# Designing a minibinder for fructose-bisphosphate aldolase

How do you grip a protein surface where acids and bases lie beside aromatic rings and exposed backbone? Charges need partners, nonpolar patches need cover, and every buried polar group gives up its water. That is our problem on fructose-bisphosphate aldolase from Micromonosporaceae. The structures here are all computed, and each change in binding is a model's estimate of the interface, never a measurement.

The target: MLHDIGTQRRLTRLVPHTSAALWLPLDDGLISGPEDHLRDLRQFLTRDVVEPVTAVLGFRGALRSCHRELTRTPTIMNLTASTTLGEHTRKVVVGRVADAVRDGAEAVACHINVTSAYEGEQLEILGRLVSEADAYGMPVIAMAYPRGRHPDGTDDNHLALRERDPDEFAVLVRHGVRAAVELGASAVKTIYTGTVESFRTVVECAMDVPVLIAGEKLIDEGEAMAKAQYAIRAGAAGVAFGRQIFARGEPGPFVQKLRTGMDDCWAERNRTVTSVPPRSSALLGGS

Our starting binder, a helical protein of 88 residues: DDEDDEDEAALEALLRYLEENGDPGDAEVNEIKRTIRAAISVLERRKANRENGNDPAREAKLSERYERLMDDLVFLLEFRARRMAAAQ

Predicted starting complex, target first:
């Protein structure tokens, strides 16, 4: 048994076994700034946006401001922060597990930016938060990404490695995920590795801890749908899509399509292999 | 053996077709190509194992990996074909 009853019950609401988890992170208002749909979260969080999601992730003040819009929606309270105005890879503790318990959150979250100069402090933060959360029966979500810093001060997310060699990128990703698991994270949010096979190794190295993928920067709707379903095929519990939702002109319709596509893929995950591939000309799209 | 040679030739032909005719910026096509390259690499490693002592444990692991990669490739191709058909 991995968790006490309180943790198990809370985690079931965040990662249901009957459907793919769809989390909506809204913490970019603090991290990157309150632009576009993030300008007023209360206006953004319409029924069409909220109904399809499994949980919303955000900082304490934002979750409090939106409590009416999120009355029936599980929340995850992010407890580590930085902004892009300063050192983005340096996350610091900005709350306690007890704050999340008081506000009715189902879990807390913290960052582990592996490959950064601040990795060691963030591993310590996770270890301390897990110990604190155990006292409350609270799940801890580790947001474990390869994220270092280039000499010019921008993020080094190692995406050139992902494009060149997904298997080698997956070595880096599964190491960060496994570090979070070994420190006691209840679920891990991480980054897709570029092939179903390479991401399957990440999921396997998490053992029985659920793994979700981040959405990263905004891409075409079809590509975002494909990414979600590729991750589910690889064994992910679901996705945590922020910009893929709130950075679109019409988020509600997209979230509904995403929910449907993920649920279809969830139902089909163990289908028998067909050995005959489709015709190659059908795959390229005519122009 | 003969089945692996046929599979490898088919995979190489599909990869070449996609390389010559695909949009280099298409993320779905690029994942298909990466999956094909991985499958070809596994077939080459199976051939090498069979020529150098034919370790049965290594053969079993490579065969399992190949089957998973081919399952993944079928999934990717079918997903894209359905999406392209629905766009009409």

Each design adds mutations to the best so far, the incumbent, and is compared with it.

## L18I and R34E

We begin with L18I and R34E, which together underperform in silico. Binder L18, in helix 1, rests against target L284; isoleucine loses that hold. In helix 2, R34 forms a salt bridge with target E163 and a hydrogen bond to the G194 backbone, whereas glutamate keeps only the contact with P166. Either loss could matter, and the starting design stays.

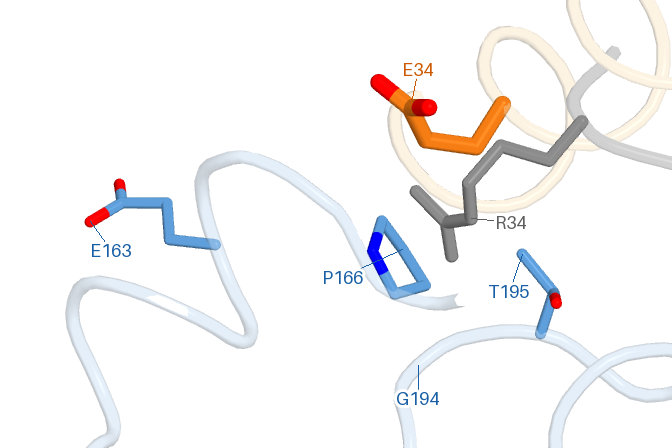
R34E beside target E163, P166 and G194, with the old side chain gray, the new one orange and the target's residues blue. Only one of the repeated predictions is pictured each time, with dashes for its possible hydrogen bonds; the text follows the consensus of the predictions, so the two can differ.

## R83Y

R83Y is predicted to diminish binding. The arginine, late in helix 3, lies against target G222, but tyrosine finds no lasting partner. Perhaps a rigid ring cannot follow the flexible chain's path. Helix 1 also loses contacts with target S280 and L284.

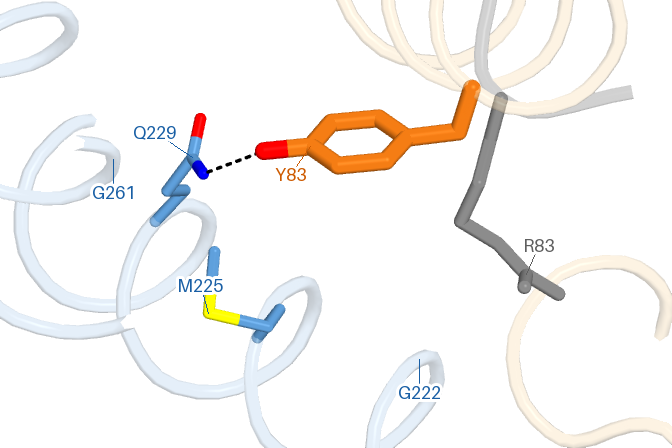
R83Y with target G222, M225 and Q229.

## V29Y and E31M

For V29Y with E31M, the predicted effect is strongly negative, and the model cannot place the binder reliably. Both sit in helix 2. V29 only grazes target L283 and L284, while E31 hydrogen-bonds to target Y192 and the V196 backbone. Methionine cannot match those bonds, though tyrosine's bulk may also contribute.

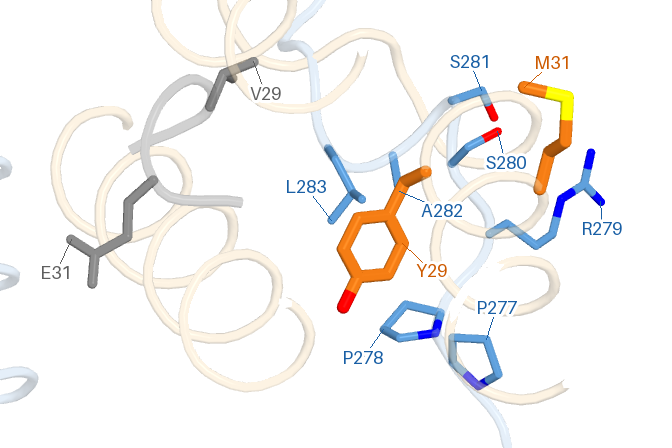
V29Y and E31M, laid onto the earlier pose, with target P277 through L283.

## R34E and F75E

Pairing R34E with F75E is predicted to diminish binding sharply, leaving no dependable pose. In the incumbent, F75 of helix 3 nestles against target Y230, R233 and C265. A charge there is plausibly costly, but R34's salt bridge partner also now faces an acid, so we cannot divide the blame.

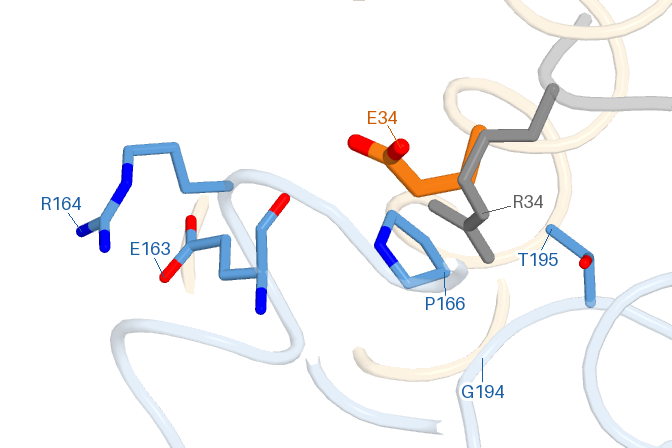
R34E with target E163, R164 and P166.

## M84L

M84L performs about as well as the incumbent in silico. Methionine, near the end of helix 3, merely brushes target A282, L283 and G285, and leucine makes no stable contact. Little seems to be lost, and we keep methionine.

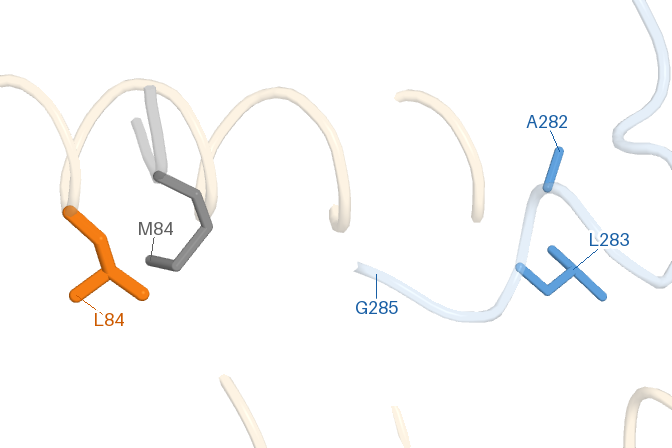
M84L with target A282, L283 and G285.

## E31F

On its own, E31F underperforms badly in silico, and the binder's placement becomes uncertain. The glutamate sits among target Y192, G194, T195 and Y230, bonding to Y192 and the V196 backbone. Phenylalanine, like methionine earlier, lacks the oxygens for this job, suggesting that the pocket needs a hydrogen-bond acceptor.

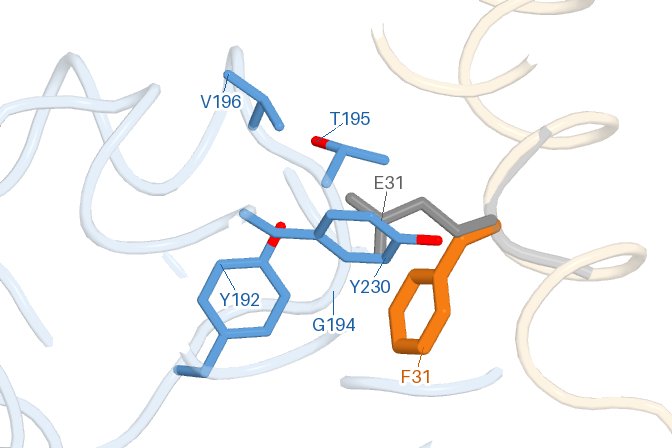
E31F, laid onto the earlier pose, with target Y192, V196 and Y230.

## D71G

D71G is predicted to boost binding, and becomes the incumbent. This helix 3 position hydrogen-bonds to target R233 through its backbone, which glycine still does. Nearby, binder R68 trades its salt bridge with target E204 for one with E197. Removing an acid may ease that rearrangement, although the cause is uncertain.

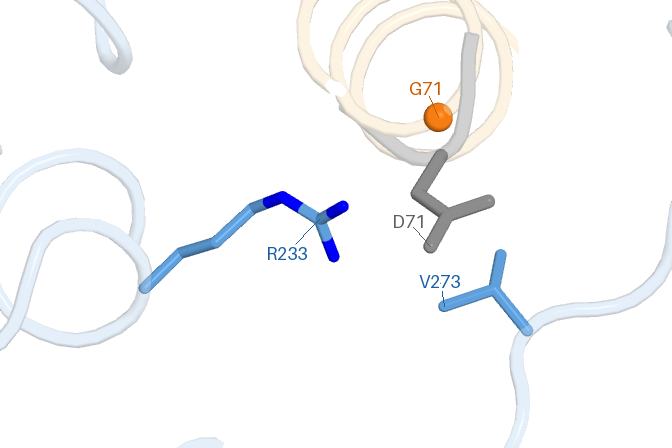
D71G with target R233 and V273.

## L77I

The predicted effect of L77I is negative. In the incumbent, this helix 3 leucine just reaches target L283; isoleucine has no consistent partner. Binder A27 also loses its backbone hydrogen bond to target E223. Branching near the backbone may suit this helix less well.

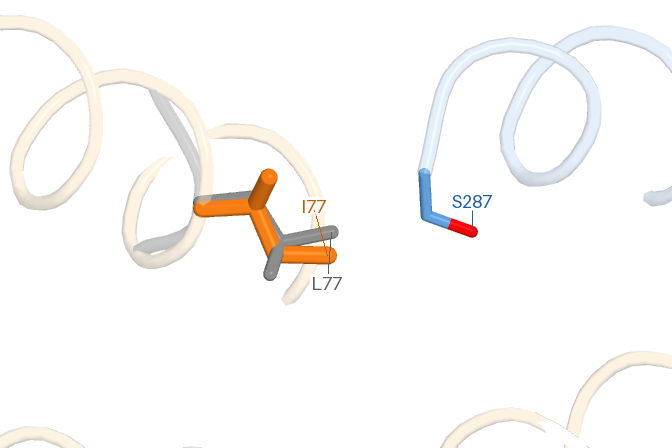
L77I, with the old binder laid onto the new pose, and target S287.

## M84H

With M84H, predicted binding falls steeply. Neither methionine nor histidine holds the target steadily here. Binder R68 switches back from target E197 to E204, but the contacts do not explain so large a drop.

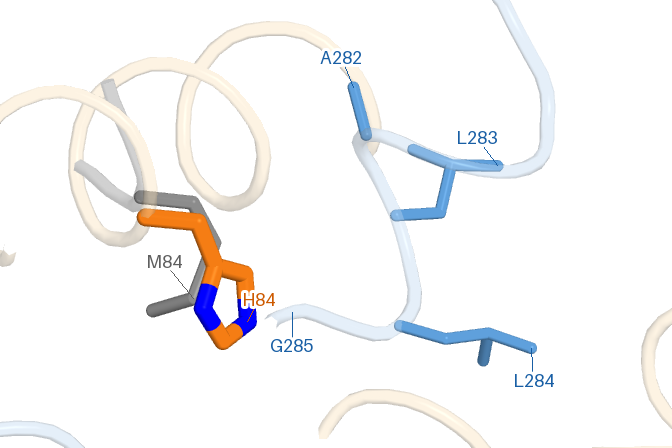
M84H with target A282 through G285.

## L77V

L77V also underperforms in silico. Valine touches target P277 and L283, more than leucine manages, but the pose shifts. Binder A27 loses its hydrogen bond to target E223, and R34 its bond to the G194 backbone. Both beta-branched replacements thus seem to unsettle helix 2.

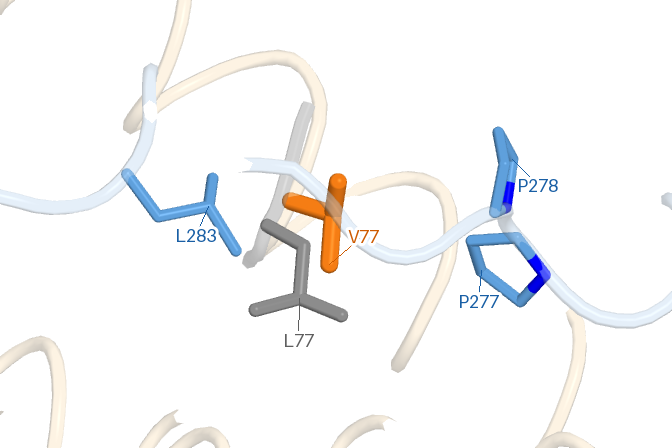
L77V with target P277, P278 and L283.

## R68M

Next comes R68M, which is predicted to diminish binding. This helix 3 arginine pairs with target E197 while sitting close to the like-charged R200. Methionine still touches R200 and removes the repulsion, but forfeits the salt bridge, apparently the more valuable interaction.

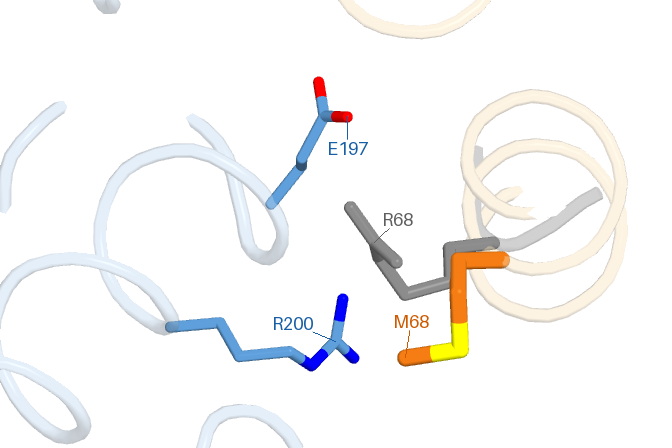
R68M with target E197 and R200.

## E28L

For E28L, the predicted effect is negative. Glutamate, early in helix 2, lies against target E223 and A226; leucine retains only A226. Salt bridges appear between binder E3 and D7 and target R279, yet evidently do not compensate.

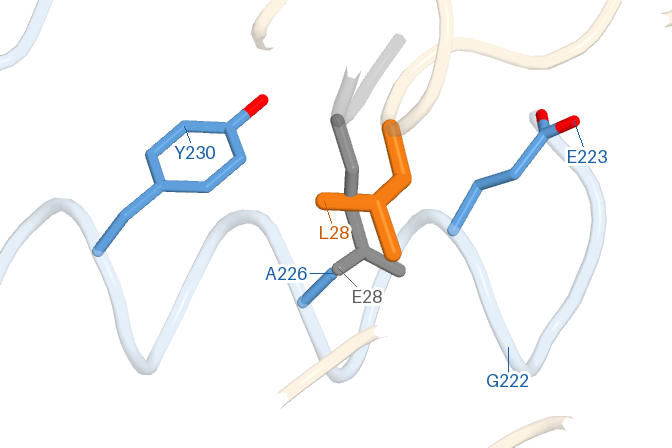
E28L with target E223, A226 and Y230.

## D26N

D26N outperforms the incumbent in silico and replaces it. In the loop before helix 2, aspartate sits near target E223, acid against acid. Asparagine, similar in size but neutral, settles against E223, so relief of repulsion is a plausible explanation. The pose also shifts, with binder E3 and D7 reaching target R279.

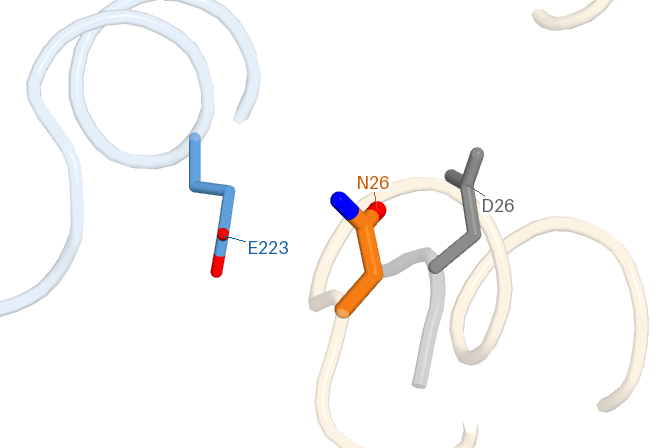
D26N with target E223.

## E28M and A38E

Together, E28M and A38E are predicted to diminish binding. Methionine keeps glutamate's contact with target A226. Farther along helix 2, A38 has no regular partner, and glutamate there brings its charge near target D167. Repulsion is a reasonable suspect, but leucine at binder position 28 also fared worse, so both mutations may contribute.

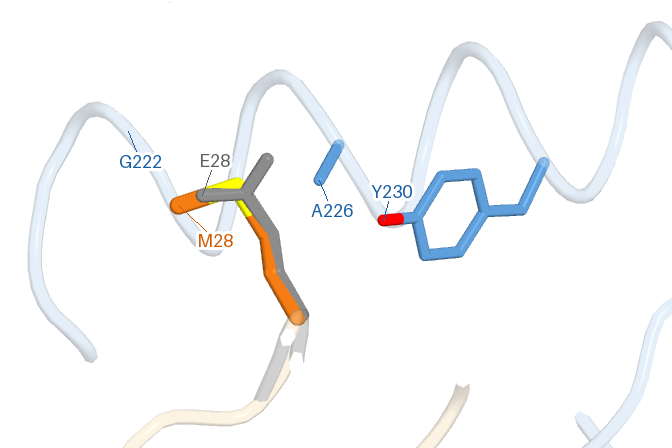
E28M with target G222, A226 and Y230.

## L69I and L76Q

The predicted effect of L69I with L76Q is positive, and we keep both. These helix 3 positions retain their partners, target E197 and Y230 respectively. Binder E31 gains contact with target G194 and T195, and F79 with M225. The helices may seat more snugly, but neither mutation can be credited alone.

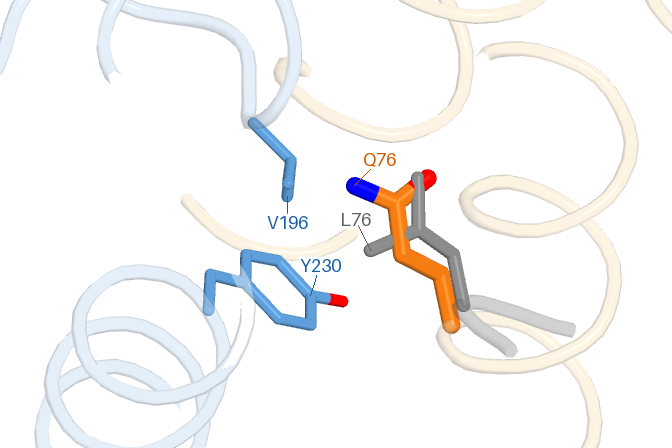
L76Q with target V196 and Y230.

## D26N, L69I, D71G and L76Q together

The best design carries these four mutations. It far outperforms the start in silico, with a confidently predicted interface.

Its sequence: DDEDDEDEAALEALLRYLEENGDPGNAEVNEIKRTIRAAISVLERRKANRENGNDPAREAKLSERYERIMGDLVFQLEFRARRMAAAQ

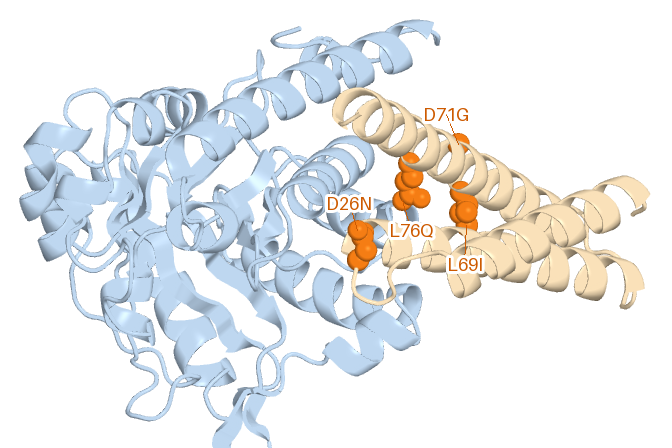
The final complex, with the target pale blue, the binder pale orange and the side chains that differ from the start as orange spheres.

## What this target wants

The predictions favor a polar anchor at binder position 31, a glutamate bonding to target Y192 and the V196 backbone. Around it, they favor complementary charges: binder R34 with target E163, R65 with D167 and E197, R68 with E197, and D72 with R200 and R233. Binder F75 and F79 cover the target helix from M225 to R233 with aromatic rings. Of these positions, only 31 and 68 are tested alone.

At the edges, the predictions favor a neutral amide at binder position 26, facing target E223, glycine at 71, the I69 and Q76 pair, and keeping E28, L77 and R83. They disfavor nonpolar replacements at 28, 31 and 68, beta-branching at 77 and histidine at 84. More tentatively, they argue against acids at 34, 38 and 75.